Substitutions in a minibinder against UPF0305 protein CVV30_06245

The target, UPF0305 protein CVV30_06245 from Methanomicrobiales: MIQDAARRLRSARTRGELGIILVHEVHKYSLFDLQIIGGRLYNDIEKLPSPYREAIRPYFHKQLFGKHHELLSFHRRGAFERMDTPLADPETFQKFCDMLPEGCFDLNEASERNPYFRNPKNRLFYYLIAAFSMFVLGEPGHPVGMPFPGGFKVEQRGRDYYCLIRDKEKEVFSSICNFCPAKQTEES

The starting binder, 93 residues long: MKEEIEKVLIYMSYNLFAVYVPSGQAELFDFFHEIVKSQDEDYKVLLKIIEEVIEKKKKENGGKPLSPLDLVDVAIEAIKLLAKYAKKKKEKQ

Predicted complex (target, then binder):
Amino acid sequence: MIQDAARRLRSARTRGELGIILVHEVHKYSLFDLQIIGGRLYNDIEKLPSPYREAIRPYFHKQLFGKHHELLSFHRRGAFERMDTPLADPETFQKFCDMLPEGCFDLNEASERNPYFRNPKNRLFYYLIAAFSMFVLGEPGHPVGMPFPGGFKVEQRGRDYYCLIRDKEKEVFSSICNFCPAKQTEES
Amino acid sequence: MKEEIEKVLIYMSYNLFAVYVPSGQAELFDFFHEIVKSQDEDYKVLLKIIEEVIEKKKKENGGKPLSPLDLVDVAIEAIKLLAKYAKKKKEKQ
Repeated sequence: MIQDAARRLRSARTRGELGIILVHEVHKYSLFDLQIIGGRLYNDIEKLPSPYREAIRPYFHKQLFGKHHELLSFHRRGAFERMDTPLADPETFQKFCDMLPEGCFDLNEASERNPYFRNPKNRLFYYLIAAFSMFVLGEPGHPVGMPFPGGFKVEQRGRDYYCLIRDKEKEVFSSICNFCPAKQTEES
Repeated sequence: MKEEIEKVLIYMSYNLFAVYVPSGQAELFDFFHEIVKSQDEDYKVLLKIIEEVIEKKKKENGGKPLSPLDLVDVAIEAIKLLAKYAKKKKEKQ
């Protein structure tokens, strides 16, 4: 149940506690579930105009399935049991957890009739992986190097991250940008 | 204006994918591409939205040519207006 998953995530206080909860939640997804999620992602990438389609494909794969692999790798190594540092931004994490139920149920039935992708639990998978990136690893929701139109990209400058759209998605309550550790790019 | 509109359409496609698809909000992305492909009455509404947002941005910039960052801002605003249009259309159906 989506509400119970959000409640379990909400209980985490350290990066390791969150990592362990995230592993348990992602273990609920079968290979078939992941194939449906991946198939939709690759189909959506194919709709992009060239050359952006080719340039962005590896970043979205890294964002979702690369991070899924990394999460499970941390678990296999026992890394989470040693990560007892507090979450860097617990207030933002609580707001992220508050968003999850409505974000997962904010579905438009009009365009795609794939029940597995439109299932709130399959949408939850995206948010679980985003939570690992943003709140366990402290990384941006979109990977460093991801290109945007106009010659922009997600950048790392020292210990800080910068993203063109960080502050531009406030009206989309379920956008991970609203919870992202990146800063808004200030250049015009 | 035709060249600017074409650039805005590309920026909208990319932004909808980069923001909405990974966060599970793919429905607006699908709607956008369906109407761009069909080029029906919904497409005419989209073009009008884009034209109005371009004119507003040019007025804000003192009539200067739009920079690449300006076109990204136009695309983001046009996406918000398209989302409102899509919601109204569903409520009427």

The site combined nonpolar target residues, including L48, Y52, I56, F60, F148 and P149, with charged ones such as D44, K47, K168, E169 and E171. Binder helix 1 lay along the nonpolar surface, the following loop and helix 2 met mostly polar residues, and helix 4 reached the target's F152, L164, K168 and E171. All structures and effects on binding were computed by a predictive model, not measured.

1. With Y11A and Y20I, both in helix 1, computed binding went down. The binder's Y11 had rested against target P149, and its Y20 against target V172. The mutant could not be placed reliably, so its contacts were unknown. Lost aromatic surface was a plausible cause, but neither substitution could be singled out. The starting design remained the current lead.

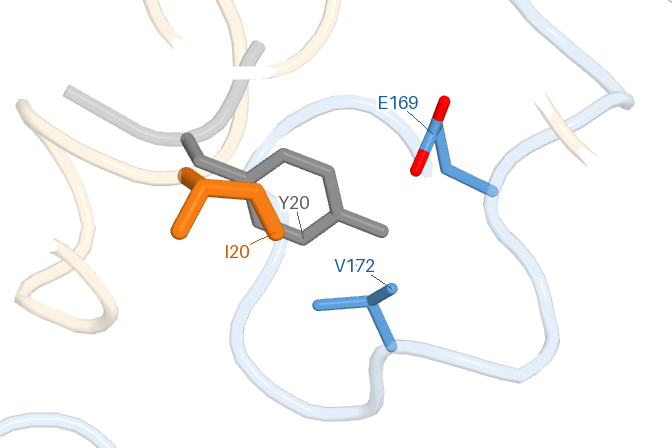
Y20I is shown near target E169 and V172, with the old side chain gray, the new one orange and target residues blue. Dashes in these pictures mark polar contacts in a single prediction; the discussion ignores those that don't recur across predictions.

2. V19K, in helix 1, left computed binding about level. Valine had touched target I165 and E169, whereas lysine gave up I165 and formed a salt bridge with E169. Elsewhere, new packing on target Y126 and R123 came with lost hydrogen bonds to H142 and Y127. These changes may have cancelled, and the substitution was not kept.

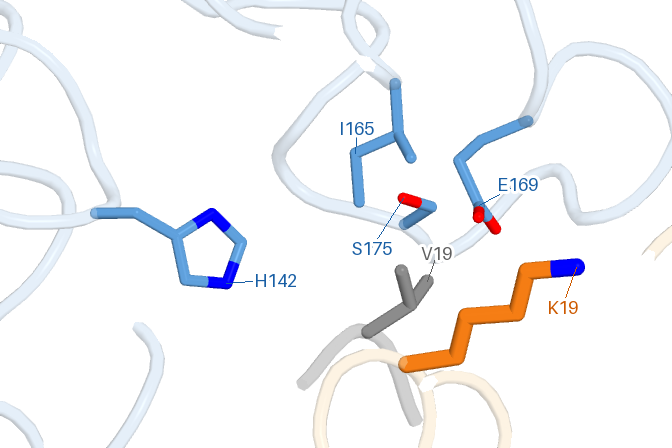
V19K is shown with target H142, I165, E169 and S175.

3. S23A in helix 1 and E27K in helix 2 were together predicted to boost binding. Serine's backbone hydrogen bond to target Y127 disappeared and alanine only grazed the surface, although binder P22 gained contact with target Y126. Position 27 traded a salt bridge with target R118 for contact with E109 and a hydrogen bond to S111. Lysine may have suited that acidic loop, but its share was not isolated. Both substitutions entered the current lead.

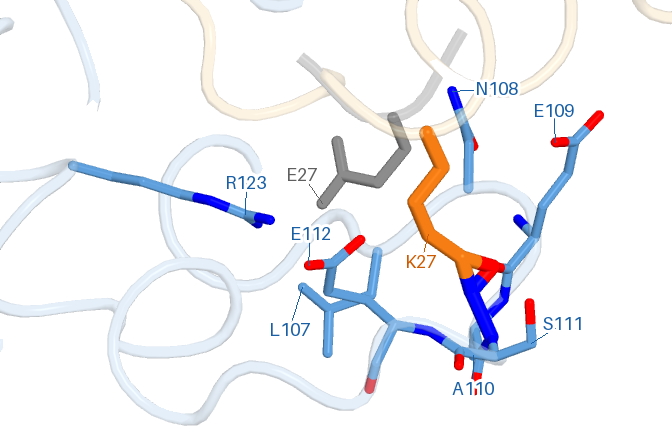
E27K is shown beside target N108, E109, S111 and R123.

4. Y11Q, paired with K80Q in helix 4, lowered computed binding. Glutamine at 11 still touched target P149 but lacked tyrosine's hydrogen bond to the G150 backbone. At 80, a salt bridge with target E171 became a hydrogen bond from a neutral side chain. Either loss could have mattered, and the pair was dropped.

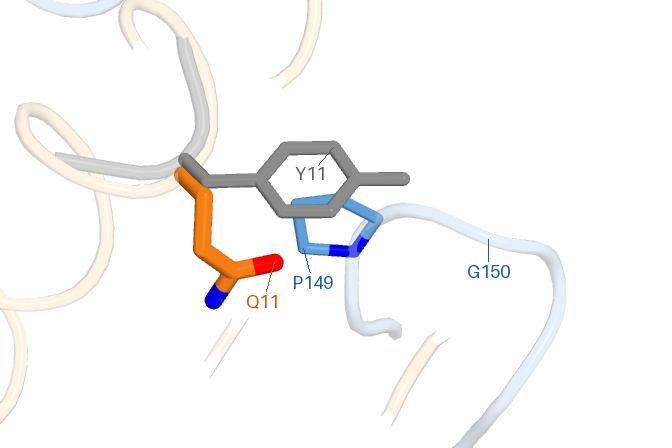
Y11Q is shown next to target P149 and G150.

5. The helix 1 pair Y14K and A23S was predicted to diminish binding. Binder Y14 had nestled among target Y52, I56, P147, F148 and P149, hydrogen bonding to the P147 backbone, while binder A23 had made only glancing contacts. No dependable arrangement emerged for the mutant, which was discarded. A charge in that nonpolar pocket seemed the likelier problem, though serine may have contributed.

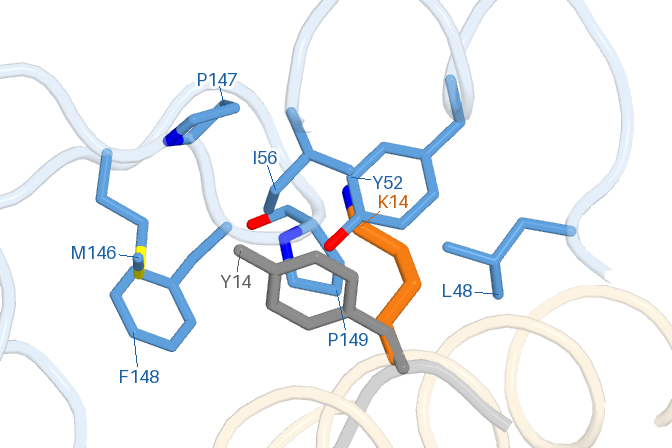
Y14K is shown among target Y52, I56, P147, F148 and P149.

6. Computed binding went up with A18I in helix 1. Alanine had offered a backbone hydrogen bond to target H142, whereas isoleucine packed against I56, H142 and F148. The larger nonpolar side chain probably filled space that a methyl group had left open. It joined the current lead, although binder F17 lost contact with target L41.

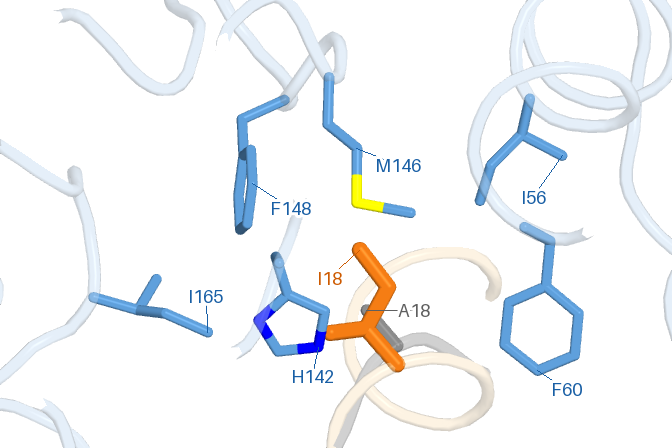
A18I is shown with target I56, F60, H142 and F148.

7. Y14E alone sent computed binding sharply down and was rejected. The mutant had no trustworthy placement to compare with tyrosine's packing on target Y52, I56 and P147 through P149. Burying a carboxylate means stripping away its water, and this nonpolar pocket presumably offered little in return.

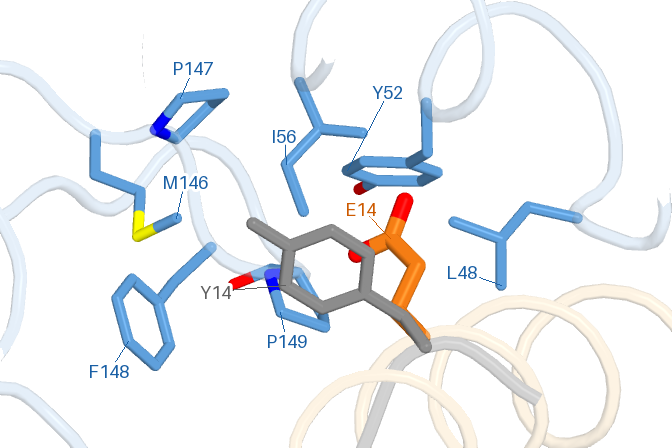
Y14E, laid onto the earlier design's pose, is shown with target Y52, I56, F148 and P149.

8. F17E in helix 1, combined with the reversal K27E, was predicted to diminish binding. Phenylalanine had covered target D44, I45, L48, I56 and F60; glutamate lost I45 and I56 and brought a negative charge close to D44. At 27, lysine's contact with target E109 likewise gave way to a meeting of like charges. Repulsion and reduced packing were both plausible causes, and neither substitution was kept.

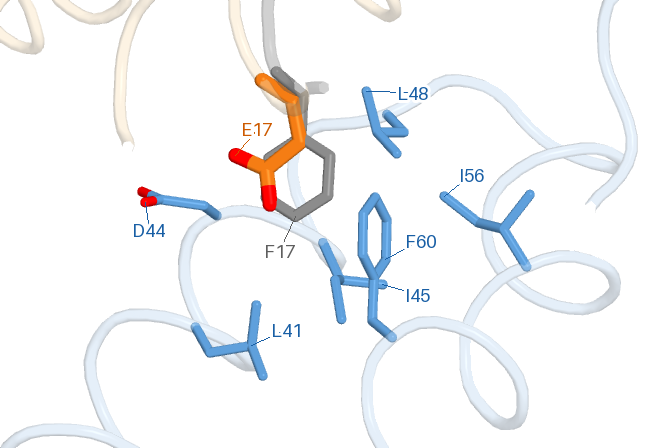
F17E is shown among target D44, I45, L48, I56 and F60.

9. P22L, late in helix 1, brought computed binding down. Leucine retained proline's contact with target Y126 and added L41, so the local contacts did not explain the result. Farther away, binder D70 came close to the similarly charged target E187, with uncertain effect. Proline stayed.

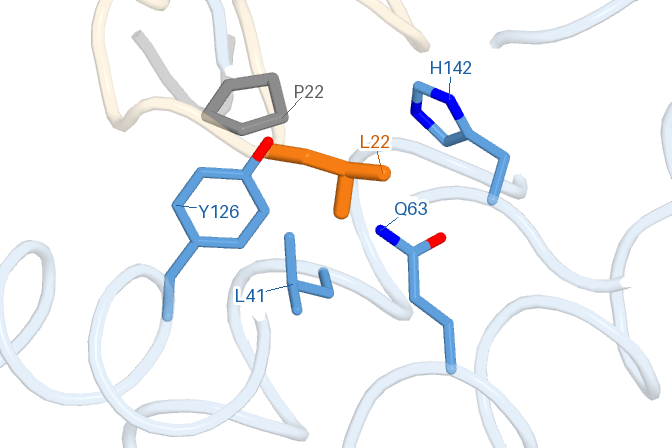
P22L is shown with target L41, Q63, Y126 and H142.

10. Y11L with Y14E was predicted to diminish binding greatly. The two tyrosines had packed along the target loop around P149 and hydrogen bonded to its backbone at G150 and P147. The mutant's position could not be established, and it was set aside. Because Y14E had already caused a large drop alone, little could be learned about leucine at 11.

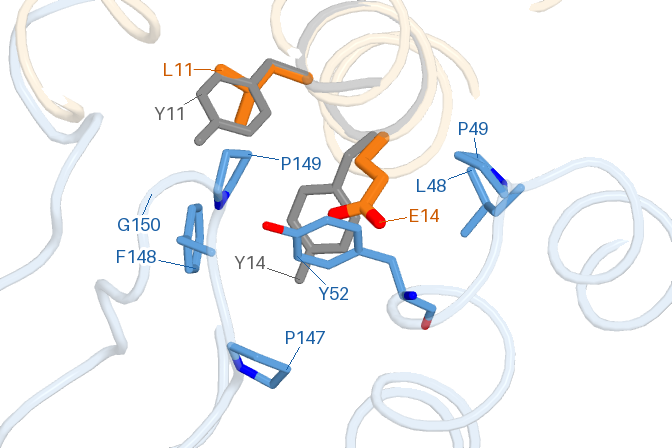
Y14E and Y11L, laid onto the earlier design's pose, are shown with target Y52, P147, P149 and G150.

11. After I18D, computed binding went down. Aspartate hydrogen bonded to target H142 but lost isoleucine's packing on I56 and F148, and binder Y14 no longer packed against target P147. As the comparison with alanine had suggested, nonpolar bulk seemed worth more here than a hydrogen bond. The current lead kept I18.

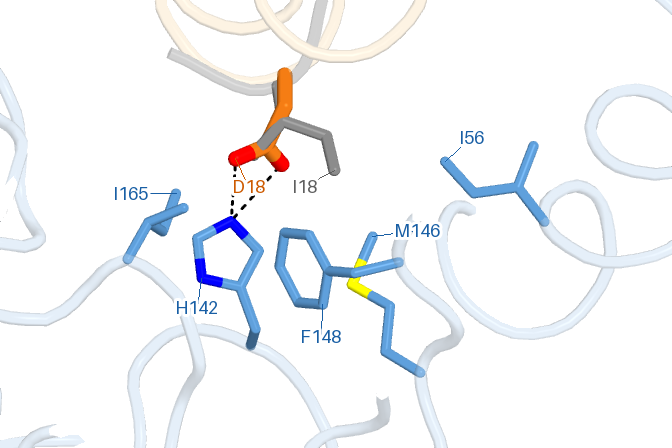
I18D is shown beside target I56, H142, M146 and F148.

12. P22A and A23S together reduced computed binding. Proline's packing on target Y126 and alanine's on target S174 were replaced by hydrogen bonds from the binder backbone to target I176 and Y127. Both replacements tried for proline had now accompanied a decline, so its rigid ring may have helped shape the helix end. However, A23S had also appeared in two declining mutants, leaving the cause unresolved. Neither was retained.

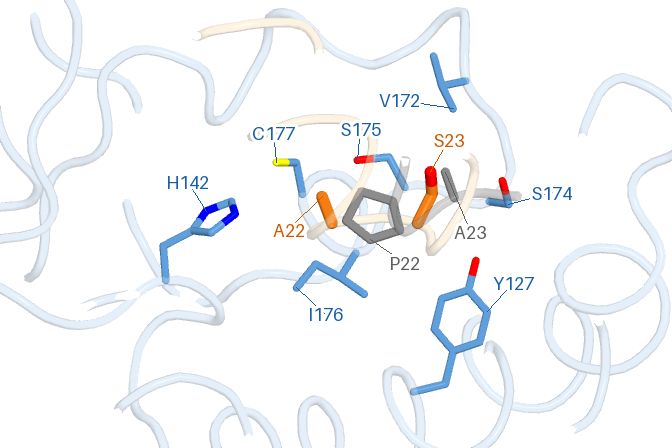
A23S and P22A are shown with target Y127, S174 and I176.

13. F29L, in helix 2, was predicted to diminish binding. Phenylalanine had lain against target D44, K47 and L48, while leucine made no consistent contact. Being nonpolar was apparently not enough without the ring's reach and broad face, and F29 stayed in the binder.

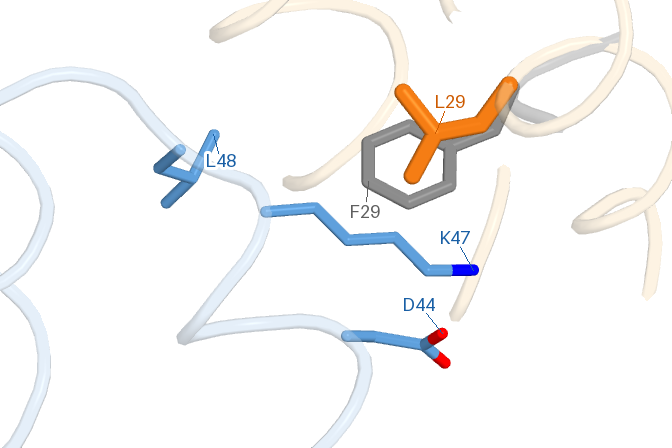
F29L is shown facing target D44, K47 and L48.

14. Q25R, in the loop after helix 1, raised computed binding. Glutamine had only brushed target D106, V172 and S174. Arginine formed a salt bridge with target D106, hydrogen bonded to the G103 backbone and packed against E109. Its length and multiple hydrogen bond donors probably outweighed its closeness to the positive target R123. Binder D30 also gained a hydrogen bond to target S111, and the mutant became the current lead.

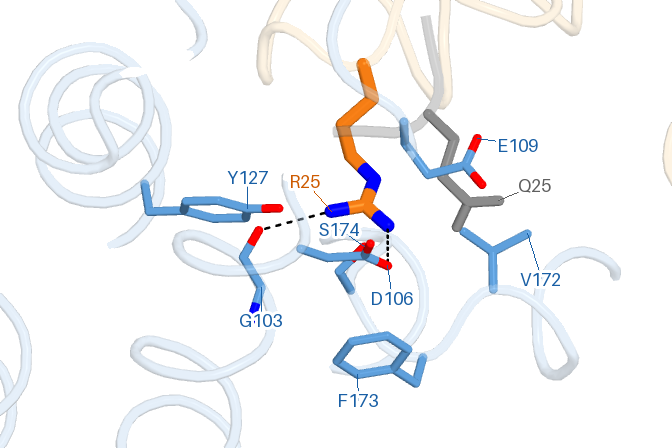
Q25R is shown with target G103, D106, E109, Y127 and S174.

15. Y14L and N15Y, neighbors in helix 1, were predicted to boost binding. Leucine kept contact with target Y52 and P149 but gave up I56, P147 and F148. The new tyrosine preserved asparagine's hydrogen bond to target E169 and added packing on I165 and E169, while binder Y20 gained its own hydrogen bond to that glutamate. Position 14 thus appeared to tolerate a smaller nonpolar residue, at least in this pairing. Neither substitution was tested alone, and both were carried forward.

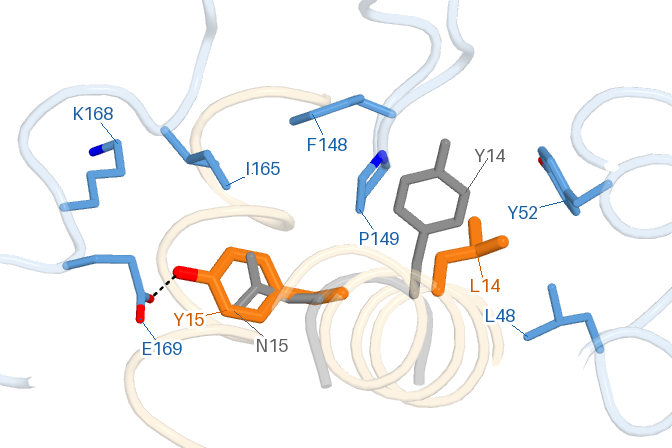
Y14L and N15Y are shown with target Y52, P149, I165 and E169.

16. With R25K in the loop and I76F in helix 4, computed binding fell steeply. In the current lead, arginine had hydrogen bonded to target G103, Y127 and S174, whereas lysine made only a salt bridge with D106. Phenylalanine extended isoleucine's contact with target K168 to I165 and E169, and binder Y15 lost its hold on E169. The lost arginine network, crowding of Y15, or both may have been responsible. The pair was rejected.

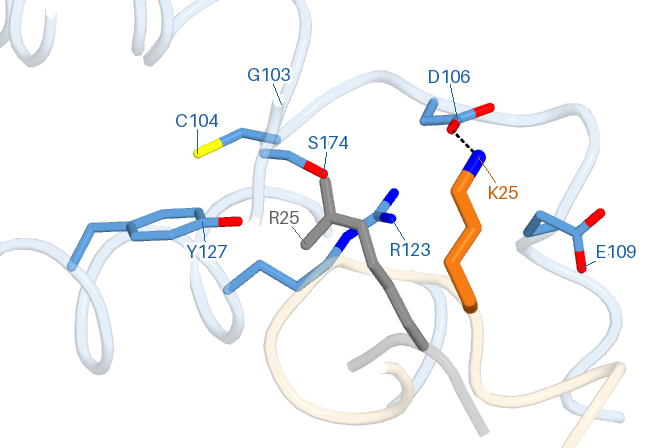
R25K is shown among target G103, D106, R123, Y127 and S174.

The best design was mutant 15, which carried Y14L, N15Y, A18I, S23A, Q25R and E27K. Its predicted binding was far better than that of the starting design, and its interface was modelled with confidence.

Its sequence: MKEEIEKVLIYMSLYLFIVYVPAGRAKLFDFFHEIVKSQDEDYKVLLKIIEEVIEKKKKENGGKPLSPLDLVDVAIEAIKLLAKYAKKKKEKQ

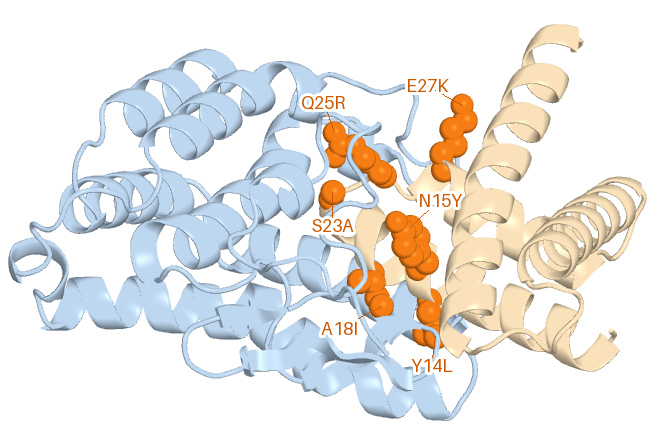
The final complex is shown with the target pale blue, the binder pale orange and the side chains that differ from the start as orange spheres.

Overall, the predictions favored a largely nonpolar helix 1 bordered by polar contacts. The clearest evidence, from single substitutions in the binder, supported isoleucine at 18 against target I56 and F148, arginine at 25 near target G103, phenylalanine at 29 and proline at 22. Paired substitutions gave less direct support for binder tyrosines at 11, 15 and 20, phenylalanine at 17, alanine at 23, isoleucine at 76, and lysines at 27 and 80 facing target E109 and E171. Binder position 14 suited an uncharged, hydrophobic side chain, either tyrosine or, alongside Y15, leucine. The predictions disfavored charge at binder positions 14 and 18, a smaller side chain at 29 and, more tentatively, acidic residues at 17 and 27, next to target D44 and E109.